The target is SH3 domain-binding glutamic acid-rich-like protein: MVIKVYIASSTGYIAIKKHQQAVVSFLEANRISFQEVDITMLEEQRQWMYRNIPKDKQPEKGNPPPPQIFNDDHYCGDYEDFFQSKEDNTVFAFLGLSERF

The starting binder is a nanobody: QVQLVESGGGLVQAGGSLRLSCAASRYIPGIRDMAWFRRAPGKEREFVAAIDWDSGSTYYADSVKGRFTISRDHAKNTVSLQMNSLRPEDTAVYYCAIDSSEIINGVRTRAHYWGQGTRVTVSA

This is the structural model for those sequences.
């Protein structure tokens, strides 16, 4: 079981940078093991991400923006989903983790 | 599978000392720090002490400064906690934690390992 956060280190959009940092910072603060996958430099990983996001979660135009969160091959969600799970106090379920450590 | 094993817990009278030790069951590459946390009955887990693996810089919770000393052994990849002048409020289960980070082919892995804990009871 490995949490993966897909990020873009070379994004020019401040909102995306803030969203990526919010997810990474949350995982670190809660001492949750994870991988940071930089899709700027990892074309094969970027394509895997696009293929494995559910069709109903993909935008009509363009590509789904980072961050994108997976647990192994299971899609957890994007930043909006993550934020909502924190508001609902269900973030560990959102990540597919059994309980808070 | 990496498992952390704590040892050295037990029952001790107030004012006494104990030394906790923690070892990993197999090699962990990329260790950043090693730390001790504790959980007292009815309380949330709290930070006790940490040591930066490379520099040896140490950090302590205010409640244990001057009484506890964290140390590391590079050769054995172990961390220890010397606990002196123990008080009843130090009673808790003590957990070892290791934080590691590696970059392989552009993927950064942040791994957090936890022990199962060792019980420390300080009687009045």
């Amino acid at each position: 079981m490995v949490i993966k956060v897909y990020i873009a280190s070379s994004t020019g959009y401040i909102a995306i940078k803030k969203h990526q940092q919010a997810v990474v910072s949350f995982l670190e603060a809660n001492r949750i093991s994870f991988q940071e996958v930089d899709i700027t430099m990892l074309e094969e990983q970027r394509q895997w991400m696009y293929r494995n996001i559910p069709k109903d979660k993909q935008p009509e135009k363009g590509n789904p923006p980072p961050p994108q969160i997976f647990n192994d091959d299971h899609y957890c969600g994007d930043y909006e989903d993550f934020f909502q799970s924190k508001e609902d106090n269900t973030v560990f379920a959102f990540l597919g983790l059994s309980e808070r450590f | 599978q990496v498992q952390l094993v704590e040892s050295g817990g037990g029952l001790v009278q107030a004012g006494g000392s104990l030394r906790l030790s923690c070892a990993a069951s197999r090699y962990i590459p990329g260790i950043r720090d090693m730390a001790w946390f504790r959980r007292a009955p009815g309380k949330e887990r709290e930070f006790v002490a940490a040591i930066d693996w490379d520099s040896g810089s140490t950090y302590y919770a205010d409640s244990v400064k001057g009484r506890f000393t964290i140390s590391r052994d590079h050769a054995k990849n172990t961390v220890s906690l010397q606990m002196n002048s123990l008080r009843p409020e130090d009673t808790a289960v003590y957990y070892c934690a290791i934080d590691s980070s590696e970059i392989i082919n552009g993927v950064r892995t942040r791994a957090h390992y936890w022990g199962q804990g060792t019980r420390v009871t300080v009687s009045a």

The site centres on target strand F34 to D38 and the preceding loop, R31 to S33. The binder's CDR3 runs along the strand, with R108 and R110 making backbone hydrogen bonds to it, while framework residues F37, R45 and W114 cover target R31 and F101. Numbering is sequential along each chain, rather than by an antibody scheme. All structures and binding effects here are computed, not measured. Each mutant changes the binder and is compared with its parent, the best design so far.

Q: Binder R108 pairs its backbone with target E36. What does R108Y do?

A: It is expected to hurt, and the parent stays. The mutant has no reliable placement; perhaps a positive side chain suits the acidic E36 better.

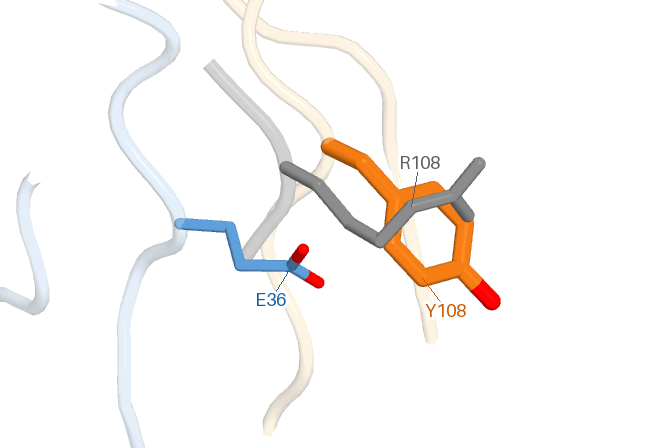
R108Y near target E36, overlaid on the parent's pose, with the old side chain gray, the new one orange and target residues blue. Throughout, dashed lines are the polar contacts of just the one model drawn; the discussion ignores those that don't recur across predictions.

Q: Binder I103 has no lasting contact, while R110 meets target F34 and forms salt bridges with E28 and E36. What about I103Y with R110K?

A: The modelled interface improves, and this becomes the parent. K110 keeps E28 and F34 but loses E36, and Y103 grazes target M41. Elsewhere, binder D99 gains a salt bridge to target R31, and G106 a backbone bond to target D38. The loop may sit better, though neither change can be credited alone.

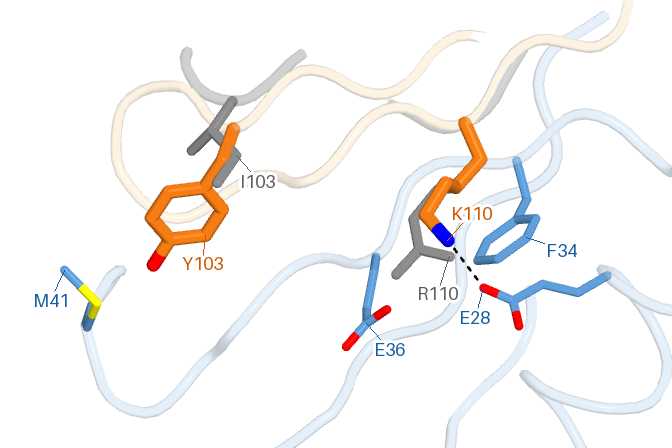
R110K and I103Y with target E28, F34, E36 and M41.

Q: Binder G106 bonds to target D38, and V107 rests against target Q35 and V37. How does G106K with V107L fare?

A: The mutant is predicted to bind more weakly and is dropped. Its position is uncertain, so crowding beside the strand is only a guess.

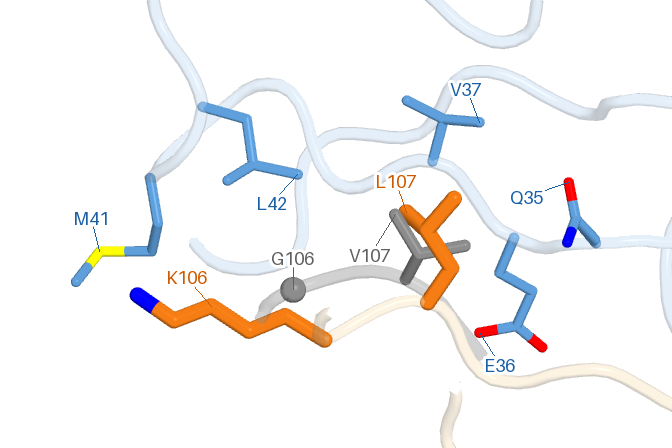
V107L and G106K with target Q35 to V37, M41 and L42.

Q: Binder H112 lies against target R31 and I32, its backbone bonded to S33. What follows from H112N?

A: Predicted binding is about the same, so the parent stays. N112 trades the I32 contact for a hydrogen bond to R31's backbone, and binder D33 replaces D99 as R31's salt-bridge partner. These exchanges may cancel out.

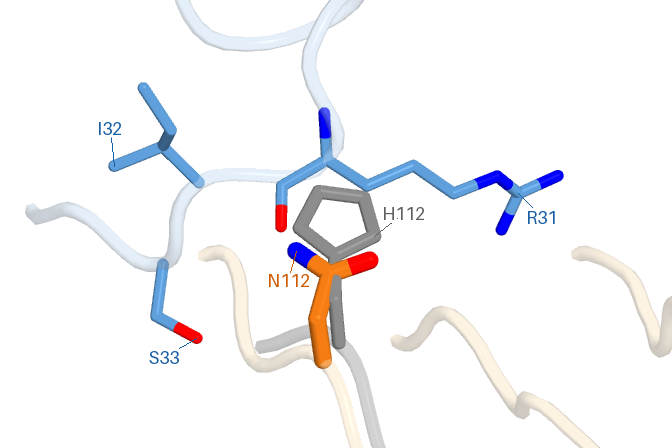
H112N with target R31, I32 and S33.

Q: Binder D99 pairs with target R31, and V107 touches target Q35 and V37. What happens with D99H and V107A?

A: The modelled interface deteriorates sharply, leaving no dependable pose, and the pair is discarded. Losing the negative charge, shrinking the nonpolar side chain, or both could be responsible.

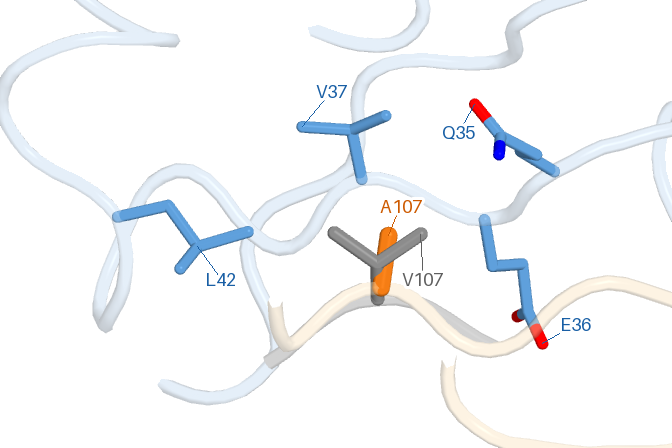
V107A with target Q35 to V37 and L42.

Q: Binder V107 sits on target Q35 and V37, and H112 on target R31 and I32. What about V107I with H112F?

A: This mutant is predicted to bind far more tightly and becomes the parent. I107 additionally reaches target L42, while F112 spreads across target E28, R31, I32 and S33. Both probably bury more surface, but their shares are not separated here.

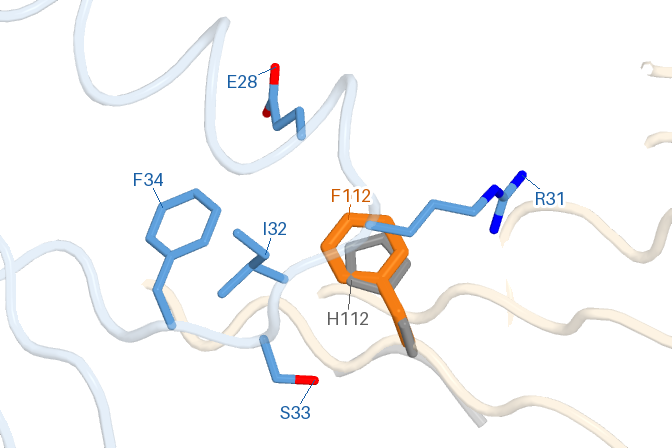
H112F with target E28 and R31 to F34.

Q: Binder G106 and K110 make backbone bonds to target D38 and F34, respectively. What do G106S and K110I do?

A: The modelled interface holds level, and neither is kept. S106 loses the D38 bond and brushes target L42, I110 retains the F34 contacts, and binder R32 gains a possibly compensating salt bridge to target E28.

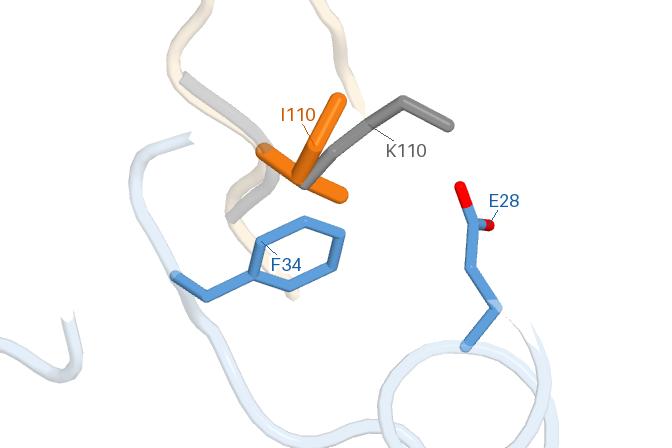
K110I with target E28 and F34.

Q: Binder F112 covers target E28 and R31 to S33. How does F112M compare?

A: It is expected to be a much weaker binder, so F112 stays. Methionine keeps the backbone bond to S33 but lies against only R31 and I32. A flexible chain apparently cannot replace the broad ring.

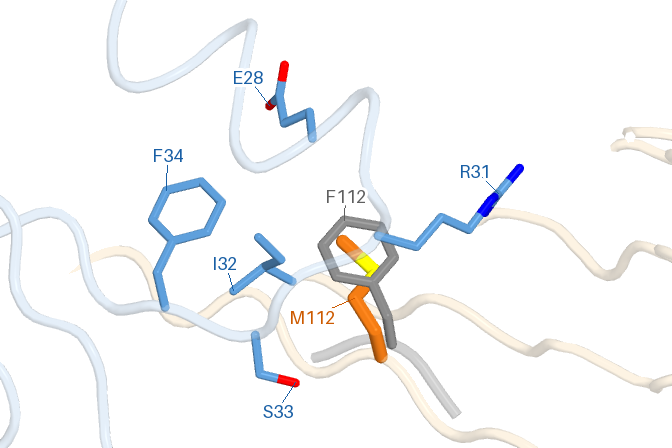
F112M with target E28 and R31 to F34.

Q: Binder T109 touches target Q35, and F112 the patch around target R31. What comes of T109Q with F112Q?

A: The pair is expected to hurt badly and is dropped. No trustworthy pose emerges. Losing the ring is a plausible cause, though T109Q may contribute.

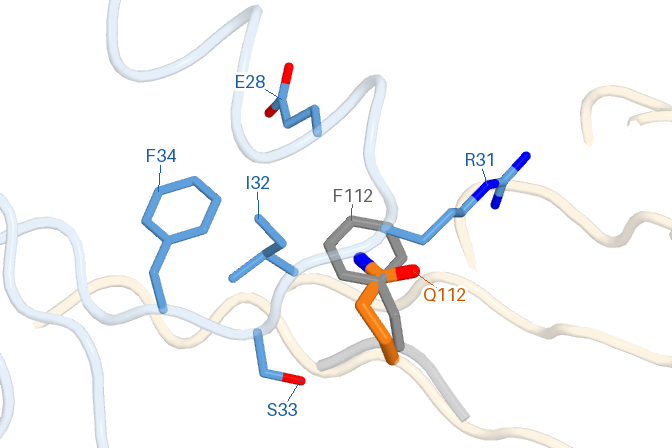
F112Q with target E28 and R31 to F34.

Q: In this parent, binder D99 only skims target R31, and K110 holds target F34. What about D99L with K110R?

A: Predicted binding is far weaker, and the parent stands. R110 forms salt bridges with target E28 and E36, but L99 has no stable contact and binder Y95 leaves target F101. Added salt bridges evidently do not guarantee a gain.

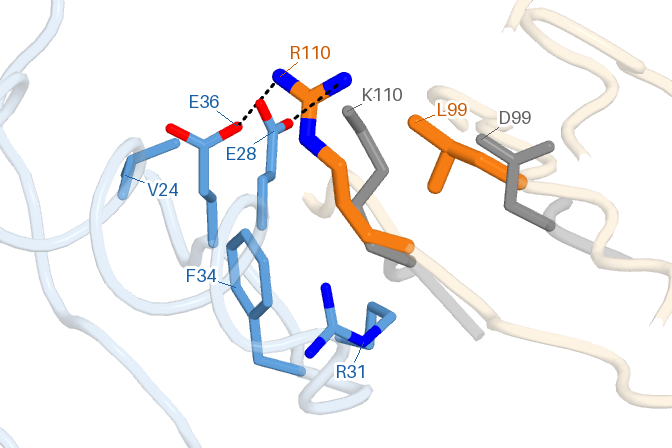
K110R and D99L with target V24, E28, R31, F34 and E36.

Q: Binder G106 and R108 pair with the backbones of target D38 and E36. What do G106I and R108K bring?

A: The modelled interface deteriorates greatly, and both are rejected. K108 preserves the E36 contacts, while I106 loses the D38 bond and leans on target L42. A branched side chain may distort the loop, but R108K could also matter.

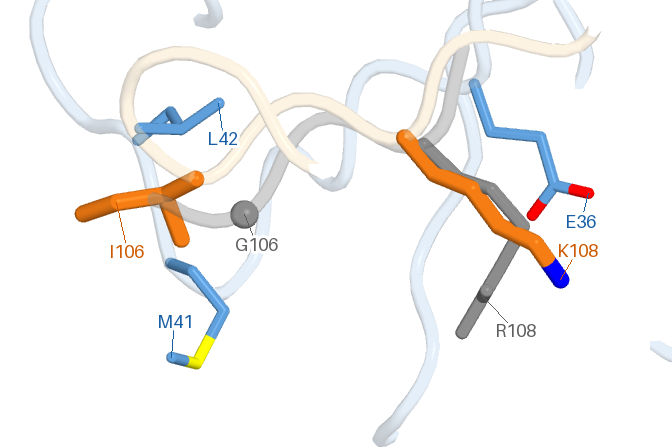
R108K and G106I with target E36, M41 and L42.

Q: Binder F112 spans target E28 and R31 to S33. What does F112N do?

A: It is predicted to bind much more weakly and is set aside. N112 bonds to the backbones of R31 and I32, and binder D33 pairs with R31, yet packing at 112 shrinks to R31 alone. The polar gains seem not to repay the lost coverage.

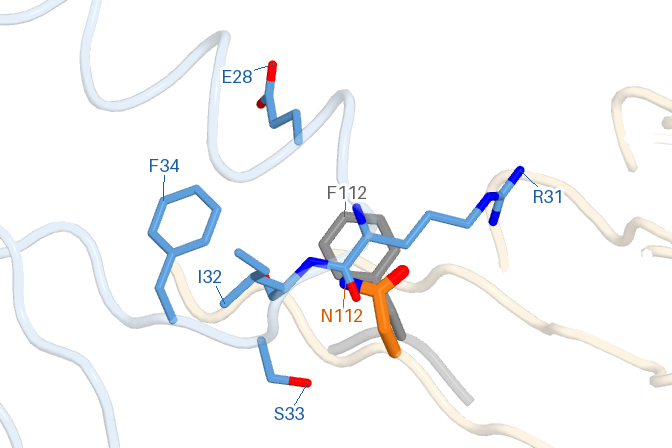
F112N with target E28 and R31 to F34.

Q: Binder D52 has no persistent contact, and A111 just reaches target S33. How about D52E with A111R?

A: Little difference is expected, and the parent remains. E52 stays out of contact and R111 only grazes S33, suggesting that both positions are peripheral.

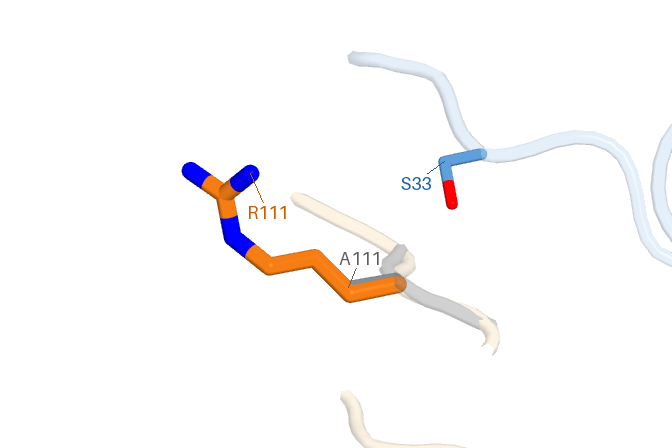
A111R with target S33.

Q: Binder F112 rests on target E28 and R31 to S33. What happens with F112Y?

A: Predicted binding is essentially unchanged, and F112 is retained. Tyrosine keeps those contacts except E28, probably because it offers the same six-membered ring.

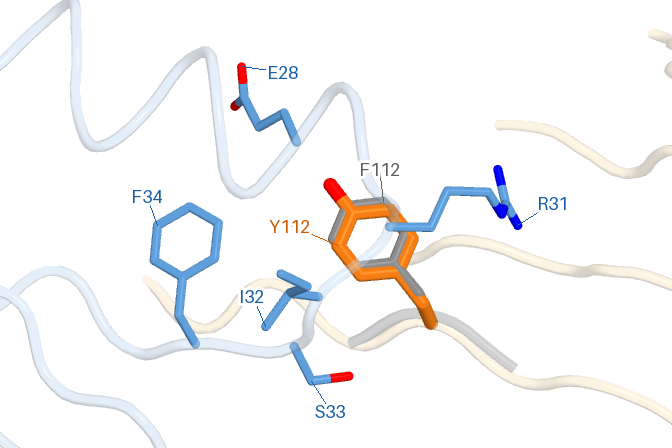
F112Y with target E28 and R31 to F34.

Q: Binder D33, in CDR1, makes no consistent contact in the parent. What does D33R do?

A: It is expected to help and is carried forward. R33 has no regular target partner either, but the backbone of binder Y113 gains a hydrogen bond to target R31. The effect appears indirect, and the contacts do not show how it arises.

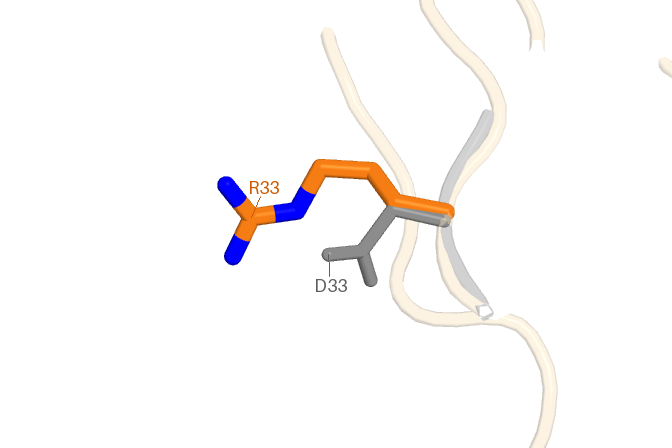
D33R, with no target residue near enough to draw.

Q: Binder G106 bonds to the backbone of target D38. How does G106E fare?

A: It is expected to be a weaker binder, so glycine stays. E106 touches target L42 and loses the D38 bond, although binder I98 gains a backbone bond to target R31. A carboxylate may be unwelcome near the acidic D38.

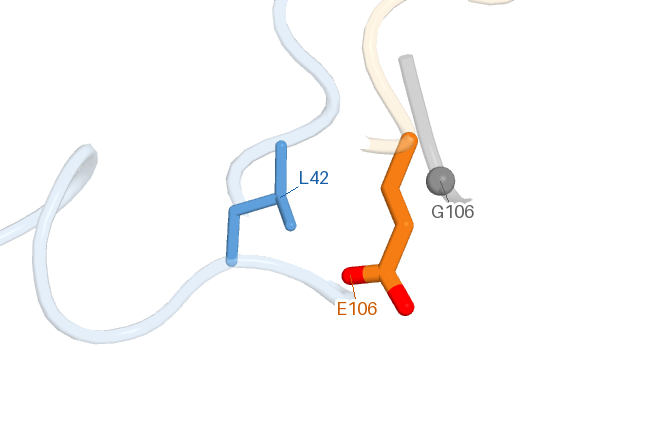
G106E near target L42, with the parent overlaid on the mutant's pose.

Q: The backbones of binder G106 and Y113 bond to target D38 and R31, respectively. What about G106Y with Y113D?

A: The modelled interface deteriorates, and the parent is kept. Y106 retains the D38 bond and adds contact with target M41 and L42, whereas D113 lets go of R31. That loss may outweigh the added packing, though neither change is tested alone.

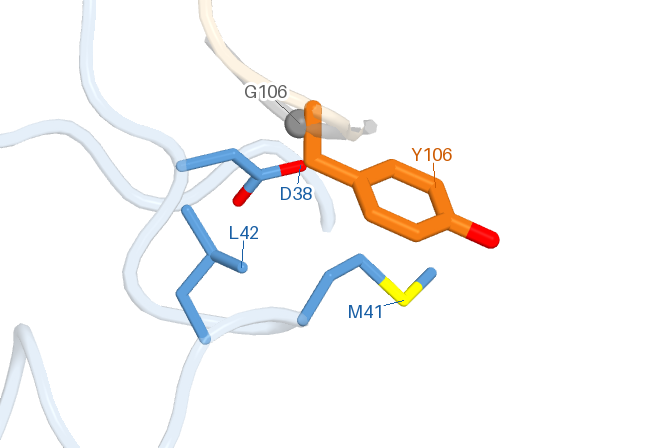
G106Y with target D38, M41 and L42.

Q: Binder I107 touches target Q35 and L42, and T109 hydrogen-bonds to Q35. What do I107E and T109H do?

A: They are expected to hurt severely and are not kept. The mutant finds no convincing placement. Either a charge beside L42 or a bulkier ring against Q35 could disturb the strand pairing.

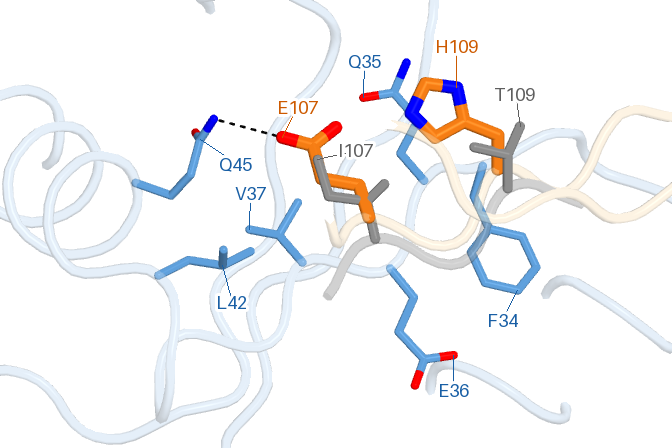
I107E and T109H with target F34 to V37, L42 and Q45.

The best design carries D33R, I103Y, V107I, R110K and H112F, and is predicted to bind far more tightly than the start: QVQLVESGGGLVQAGGSLRLSCAASRYIPGIRRMAWFRRAPGKEREFVAAIDWDSGSTYYADSVKGRFTISRDHAKNTVSLQMNSLRPEDTAVYYCAIDSSEYINGIRTKAFYWGQGTRVTVSA

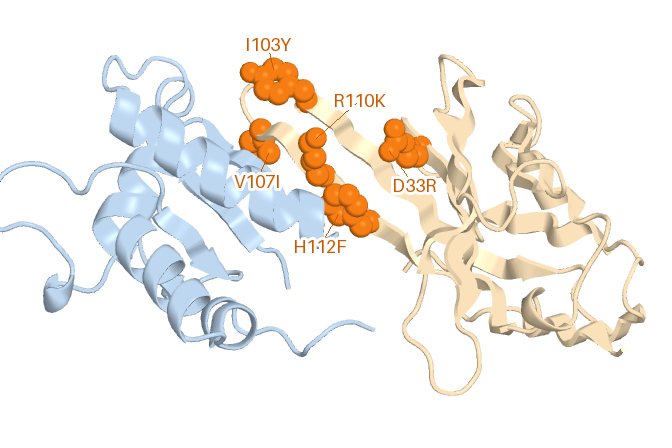
The final complex, with the target pale blue, the binder pale orange and side chains that differ from the start as orange spheres.

The predictions favor a CDR3 whose backbone at 106, 108 and 110 pairs with target D38, E36 and F34. The clearest side-chain preference is phenylalanine or tyrosine at binder 112, covering target R31 to S33. Along the strand, the favored binder has nonpolar I107 against target Q35 and L42, positive R108 beside target E36, and small, polar T109 bonded to Q35. Binder K110 meets target E28 and F34, although isoleucine is tolerated there alongside G106S. Binder D99, Y113 and W114 surround target R31, R45 holds target F101, and arginine at binder 33 seems to help indirectly.

The predictions argue against flexible or small polar side chains at 112, tyrosine at 108 and glutamate at 106. Less certainly, because the evidence comes from paired changes, they also disfavor other large residues at 106, a tiny or charged residue at 107, larger residues at 109, and loss of the acid at 99.